The target is a DUF4783 domain-containing protein from Bacteroidales, with the sequence: MYNFLKITCLLLPLLVCGRLSAQSQNPERLDVFTPISKYIVSGDAECLSAWFDENLDLSVIAQEGNASRNQAKRIIKAFFSSYTPRDFTITHTAEKANMKYALGNLSAGGENFTVTIFITTKGDGYKIQQFKIEKM

The starting design is a minibinder of 69 residues: DEEDERRQDYLEVVKEFLEYLREKRRNNGGSPSGSRILADAKKQMIRIAPRVLGKDDSEFRKKLERLLD

The predicted pose of the binder on its target:
Amino acid sequence: MYNFLKITCLLLPLLVCGRLSAQSQNPERLDVFTPISKYIVSGDAECLSAWFDENLDLSVIAQEGNASRNQAKRIIKAFFSSYTPRDFTITHTAEKANMKYALGNLSAGGENFTVTIFITTKGDGYKIQQFKIEKM
Amino acid sequence: DEEDERRQDYLEVVKEFLEYLREKRRNNGGSPSGSRILADAKKQMIRIAPRVLGKDDSEFRKKLERLLD
């Protein structure tokens, strides 16, 4: 009793506290686009790919198809190497309990792109099901 | 049930997305690029539906195609 109760009281709140850094936002991670936007603008394909599902619909400059998370990571990393991100701004979202959609404007390598991100609940979290980068 | 909620959520997200694109196209004077973007978005929403819903459902796909018209 004491050990499992102590673990529950200490470890669970600490893990939840690490996640409760969300301000006035719901704990179902409605603010998933904040970390994703950070990884896009910093060109961090590794951290961004952690949000990808095992397989996703990937489109980068009209090159589209099903990709594994690792394939998508490599493609996105090559894109960030060719087009260094400078700014990324979410322009529109549509959010429901089980899925979220976002449009954003990406400035990278002196060019402008529209980014489409489609996310669904999967298990206890959110996973990207579609990631699209297309020239404006 | 959970599958029905996901289907309903998908229809609502798609409707919001398309309404946004239609409004954007209308505000831009109905430009040819806006028409292309809208058509591509409709095709894309049909294509990713099985992935988002976790199942290939031809009846839902036909319903989705009808709503996107």

The site lies mainly on the target's strands, where a hydrophobic patch of M99, Y101, L103 and F118 is bordered by charged residues such as D57, E64, K96 and K132. The binder's first helix runs past target H92, A94, K96 and M99, while its second reaches D57, E64, F118 and Q130. All structures and effects described here are predictions from a structural model, plausible but unverified by experiment. Each variant is compared with the baseline, the best design up to that point.

The Y10V/V13E/R47K variant seemingly has a far lower predicted affinity than the starting design. The model cannot place it reliably. In the baseline, binder Y10 and V13 cover target M99, F118 and Y101, and R47 forms salt bridges with target D57 and E64. Shrinking an aromatic ring and putting a charge on the hydrophobic patch could both be costly, but the swaps cannot be judged separately.

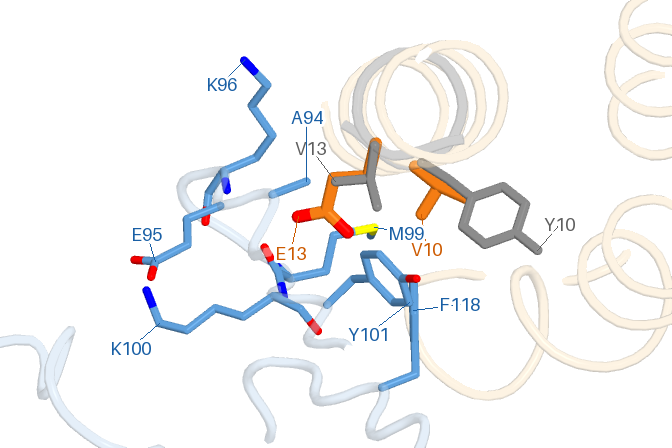
V13E and Y10V laid onto the earlier pose near target K96, M99, Y101 and F118, with old side chains gray, new ones orange and target residues blue. In every panel, a dashed line is a polar contact in that particular model; some don't hold up in repeat predictions, and the text doesn't count them.

According to the model, R51W likely diminishes binding. On the second helix, arginine hydrogen-bonds to target N66 and the backbone of N55. Tryptophan rests against the same residues without those bonds, and binder V52 loses contact with target T120. The bulky ring may suit this polar edge poorly.

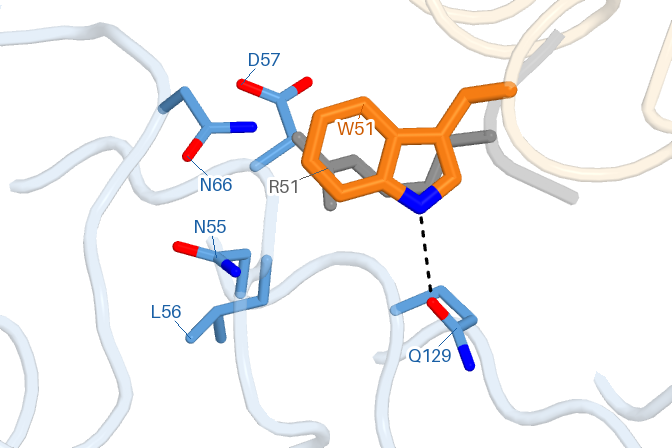
R51W beside target N55, L56, N66 and Q129.

For V52L, the predicted effect on binding is neutral. The longer side chain keeps target F118 but trades M99 and T120 for Q129. New salt bridges appear elsewhere while binder R51 loses its bond to target N66, so gains and losses may cancel. The starting design remains the baseline.

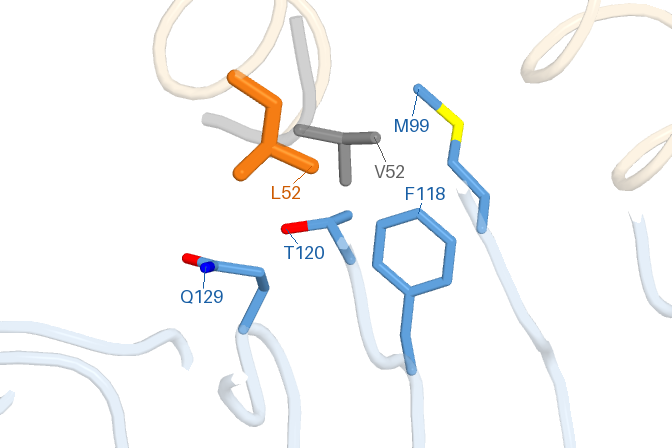
V52L among target M99, F118, T120 and Q129.

In the modelled complex, D40S is an affinity-enhancing change. The aspartate on the second helix has no lasting contact with the target, whereas serine hydrogen-bonds to target K132. A small, neutral hydroxyl plausibly fits better beside both this lysine and the acidic E134. The swap is carried forward.

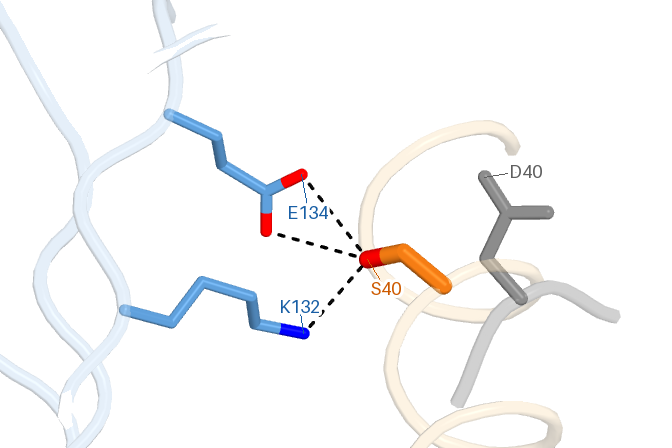
D40S beside target K132 and E134.

Variant S40K/I48Y/R51N is predicted to be strongly affinity-lowering, and no dependable pose emerges. Lysine replaces the binder's hydroxyl with a positive charge near target K132. Tyrosine demands more room where isoleucine fits against target D57, F118 and Q130, and asparagine shortens the reach toward N55 and N66. Any of these could contribute.

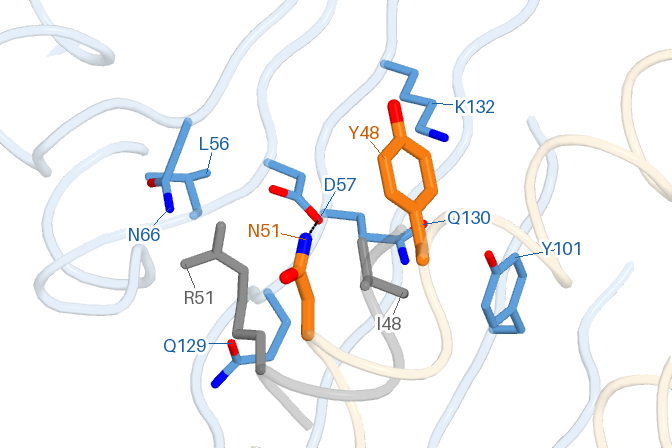
I48Y and R51N near target D57, N66, Q130 and K132.

V13I appears to have a higher computed affinity than the baseline. Both side chains sit on the first helix against target A94, K96, M99 and Y101, so the extra carbon probably fills the same space more completely. Binder E16 also gains a hydrogen bond to target H92, though R6 and D9 lose bonds to target T121 and N98. This variant becomes the baseline.

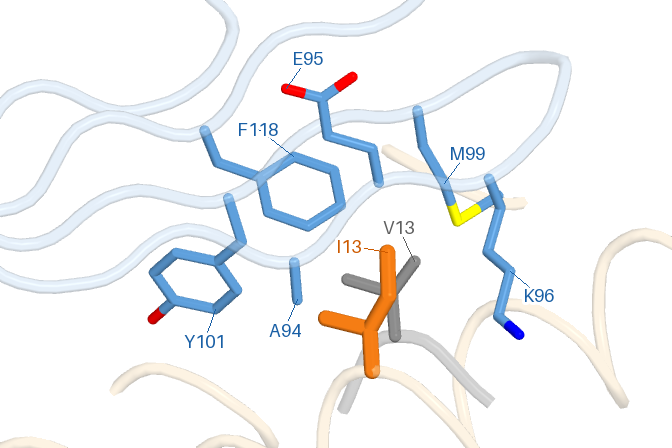
V13I against target A94, K96, M99 and Y101.

The model suggests that R6D has essentially no effect on binding. Near the start of the first helix, aspartate keeps the arginine's contact with target M99 and adds a hydrogen bond to N98. Tolerance of a charge reversal implies that this position contributes little, and R6 stays.

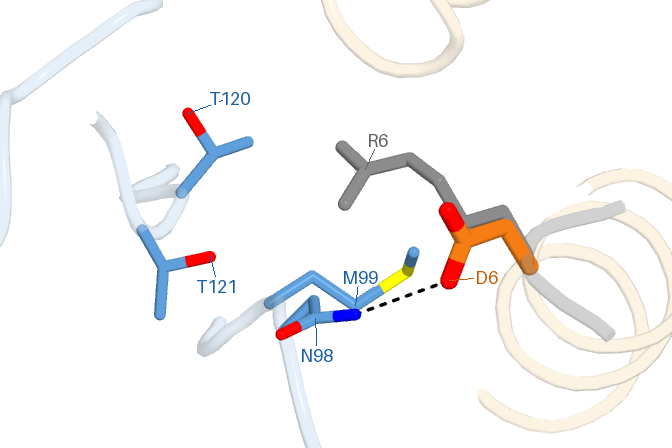
R6D near target N98 and M99.

When F17T/R51H/V52L is evaluated, the prediction is favorable. Binder F17 spreads over target H92, Y101, L103 and their neighbors; threonine covers less but hydrogen-bonds to H92. Binder Y20 gains a bond to target T91, and E16 a salt bridge with K96. H51 gives up the arginine's contacts, showing that they are dispensable in this setting, and L52 touches target F118 and Q129. Since V52L was neutral earlier, the polar contacts of the first helix are an attractive explanation, but no swap can take sole credit. All three are carried forward.

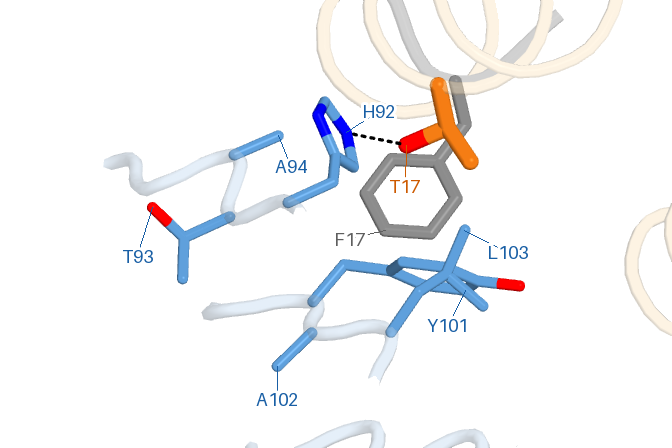
F17T beside target H92, A94, Y101 and L103.

For the modelled complex, I13L/S40P/R47V is a sharply affinity-reducing change, leaving the binder without a credible placement. Leucine alters the shape presented to target M99 and Y101. Proline removes the hydroxyl that now bonds to target K132 and E134 and may distort the second helix, while valine cannot form salt bridges with D57 and E64. Their individual costs are unknown.

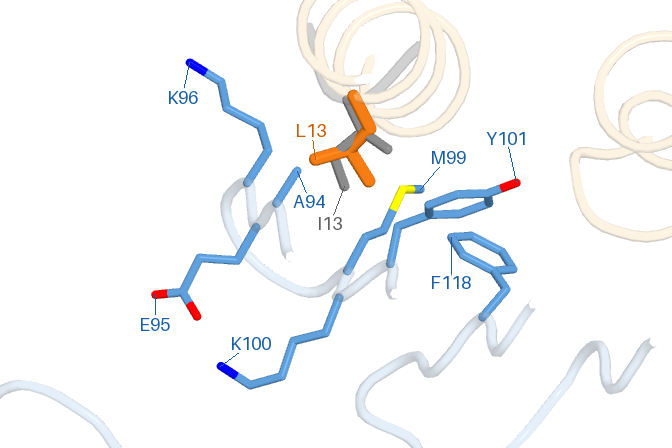
I13L near target A94, K96, M99 and Y101.

The model classes L21P as severely affinity-lowering, again with no trustworthy pose. Binder L21 rests on target L103, but the damage probably goes beyond that contact. Proline lacks the backbone NH needed for helical hydrogen bonding and could disrupt the first helix.

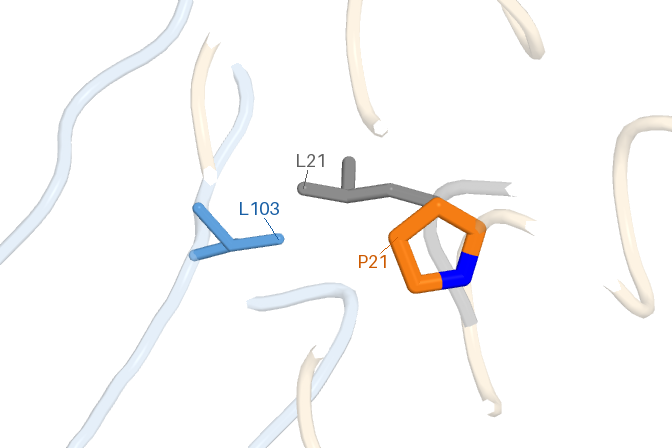
L21P beside target L103.

Relative to the baseline, the predicted affinity of D9T seems lower. Threonine touches target K96 and M99 just as aspartate does, yet binder I13 and E16 both lose their hold on K96. Removing a negative charge near this lysine may loosen the surrounding region.

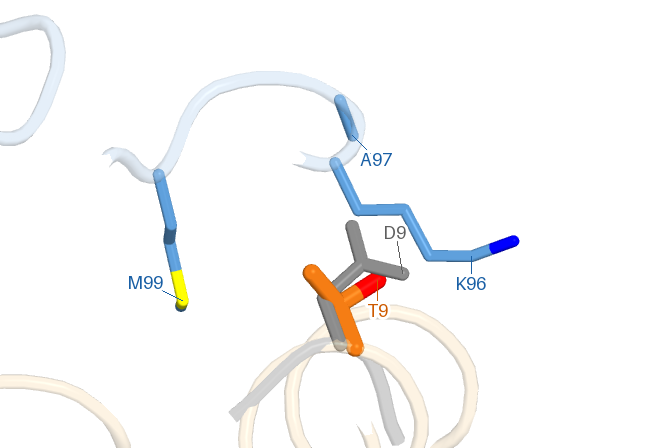
D9T near target K96, A97 and M99.

By the model's account, E16D likely leaves binding unchanged. Binder E16 lies against target A94 and forms a salt bridge with K96, whereas the shorter aspartate only grazes H92 and A94. The bridge therefore seems expendable when the charge is retained, and its loss alone is unlikely to explain D9T. The baseline keeps E16.

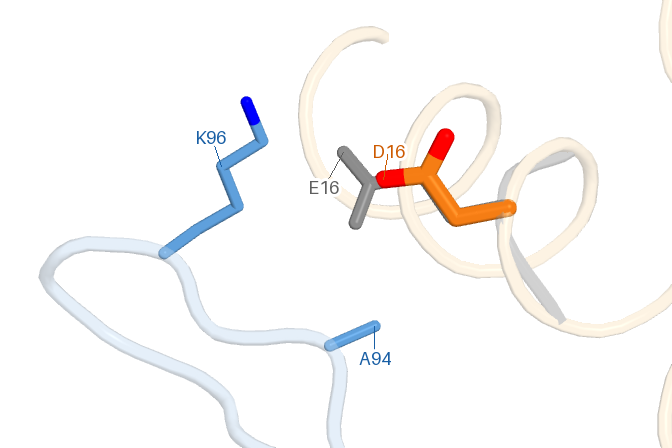
E16D beside target A94 and K96.

The computed verdict on M45F is favorable. Methionine on the second helix hardly reaches target Y101, but phenylalanine packs against both Y101 and F118. Binder I13 now touches F118 as well, and D9 hydrogen-bonds to target N98. The ring probably fills an underused space in the hydrophobic center, and the swap joins the baseline.

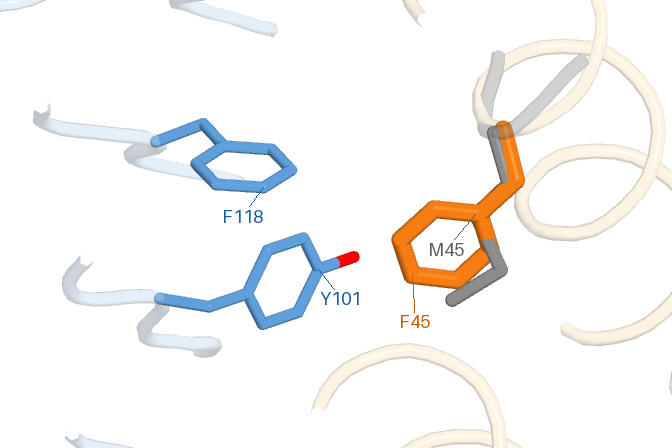
M45F against target Y101 and F118.

Within the predicted complex, Q44S is affinity-neutral. Glutamine hydrogen-bonds to target Q130 and leans on K132. The serine variant bonds to Q130 through a backbone interaction and also to K132. Either polar residue apparently serves here, and Q44 is retained.

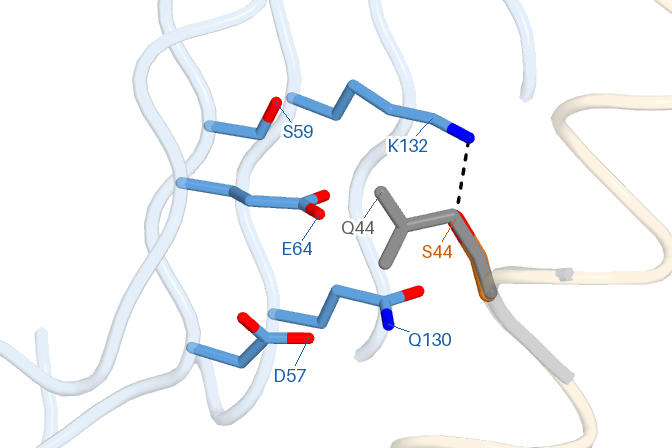
Q44S near target E64, Q130 and K132.

Variant F45N is expected to lower affinity greatly. Asparagine leaves target Y101 and F118 and instead hydrogen-bonds to E134. Binder I37 loses target T114 and E134, and R47 comes close to the like-charged K132. This suggests that the binder shifts once a polar amide replaces the nonpolar side chain facing the aromatic patch.

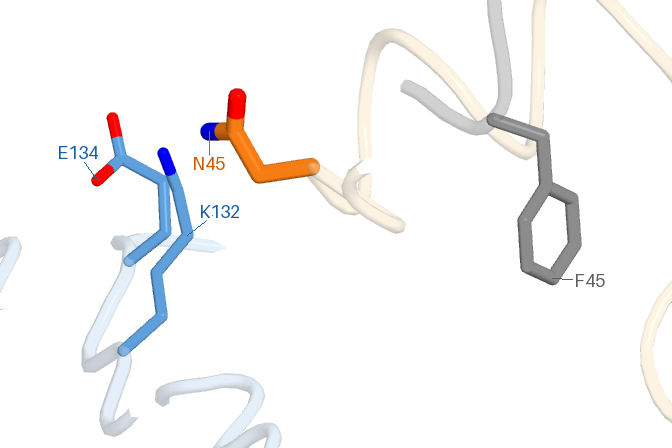
F45N near target K132 and E134, with the old binder laid onto the new pose.

I48L seemingly matches the baseline in predicted affinity. Leucine loses the isoleucine's contact with target D57 but preserves those with F118 and Q130. Hydrophobic bulk may matter more here than exact branching. The baseline keeps I48.

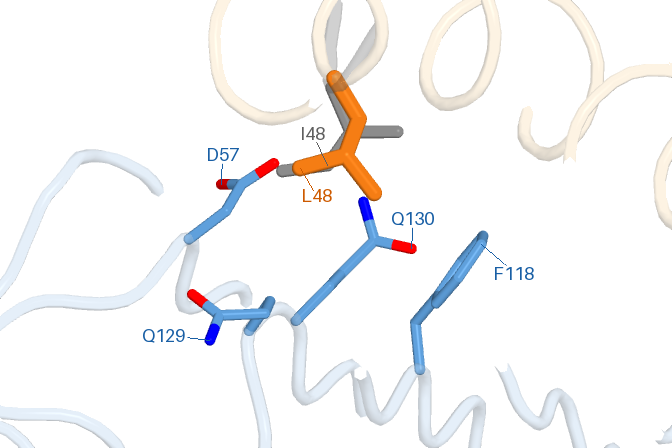
I48L among target D57, F118 and Q130.

The model indicates that D9T/E16D/I48A likely diminishes binding by a wide margin. Binder T9 lacks the aspartate's hydrogen bonds to target N98, and D16 lacks the bridge to K96. A48 loses target D57 and F118 and scarcely meets Q130. On an earlier baseline D9T was plainly unfavorable and E16D neutral, so a gap left by alanine may add to the loss, although I48A is not tested alone.

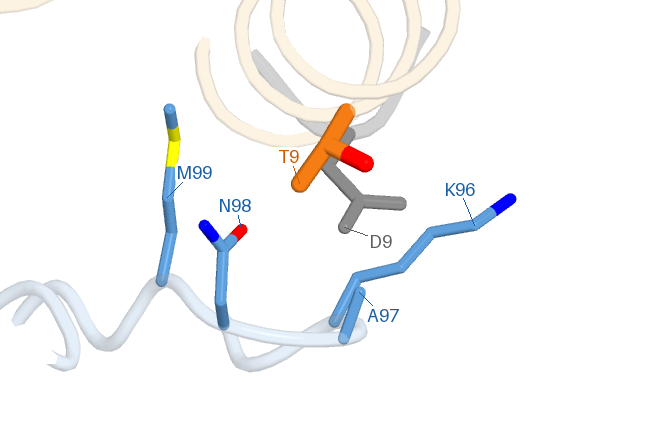
D9T near target K96, N98 and M99.

On evaluation, R36K receives a neutral prediction. Arginine on the second helix hydrogen-bonds to the backbone of target K135 and M136. Lysine keeps the bond to K135 and lies against E134, so either long, basic side chain appears adequate at the end of the target chain. R36 stays.

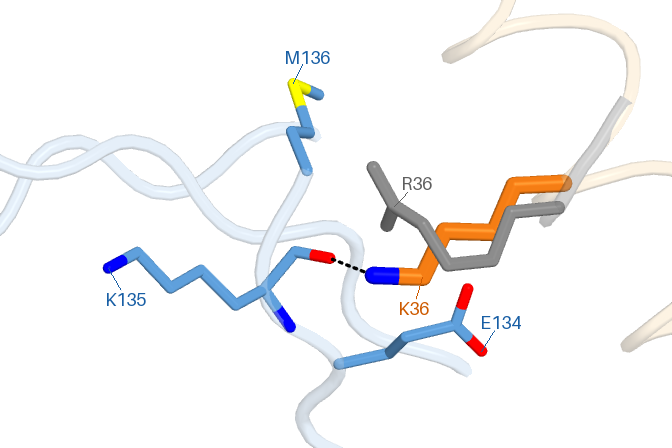
R36K beside target E134, K135 and M136.

The best design overall carries V13I/F17T/D40S/M45F/R51H/V52L. It is predicted to bind far better than the starting design, with a confidently modelled interface, and its sequence is: DEEDERRQDYLEIVKETLEYLREKRRNNGGSPSGSRILASAKKQFIRIAPHLLGKDDSEFRKKLERLLD

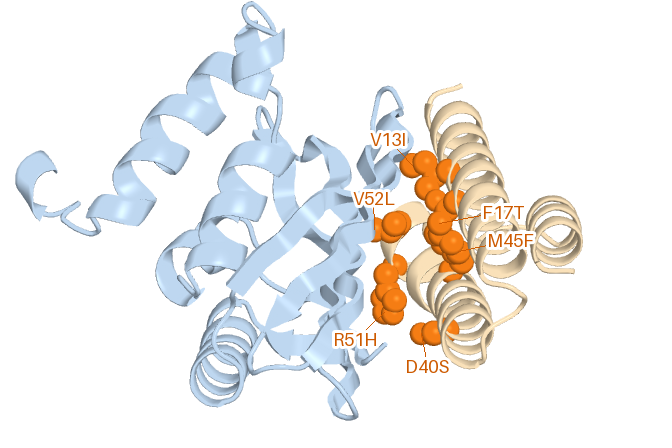
The whole final complex, with the target pale blue, the binder pale orange and side chains that differ from the start as orange spheres.

Against this target, the predictions favor a well-filled hydrophobic center over M99, Y101 and F118. On the binder, this means isoleucine at 13, phenylalanine at 45 and isoleucine or leucine at 48, supported by Y10 and L52, with L21 resting on target L103.

Around that center they favor polar side chains matched to their neighbors: aspartate at binder position 9 near target K96 and N98, and serine at 40 between target K132 and E134. The best design also pairs T17 and Y20 with target H92 and T91, and R47 with target D57 and E64, although these contributions are not isolated. Binder positions 6, 16, 36, 44 and 52 tolerate the alternatives tried, and 51 need not make a steady contact.

The clearest swaps to avoid are asparagine at 45, proline at 21, threonine at 9 and tryptophan at 51. On the weaker evidence of combined swaps, the predictions also discourage a charge at 13, a much smaller or larger residue at 48, lysine or proline at 40, and replacement of Y10 or R47.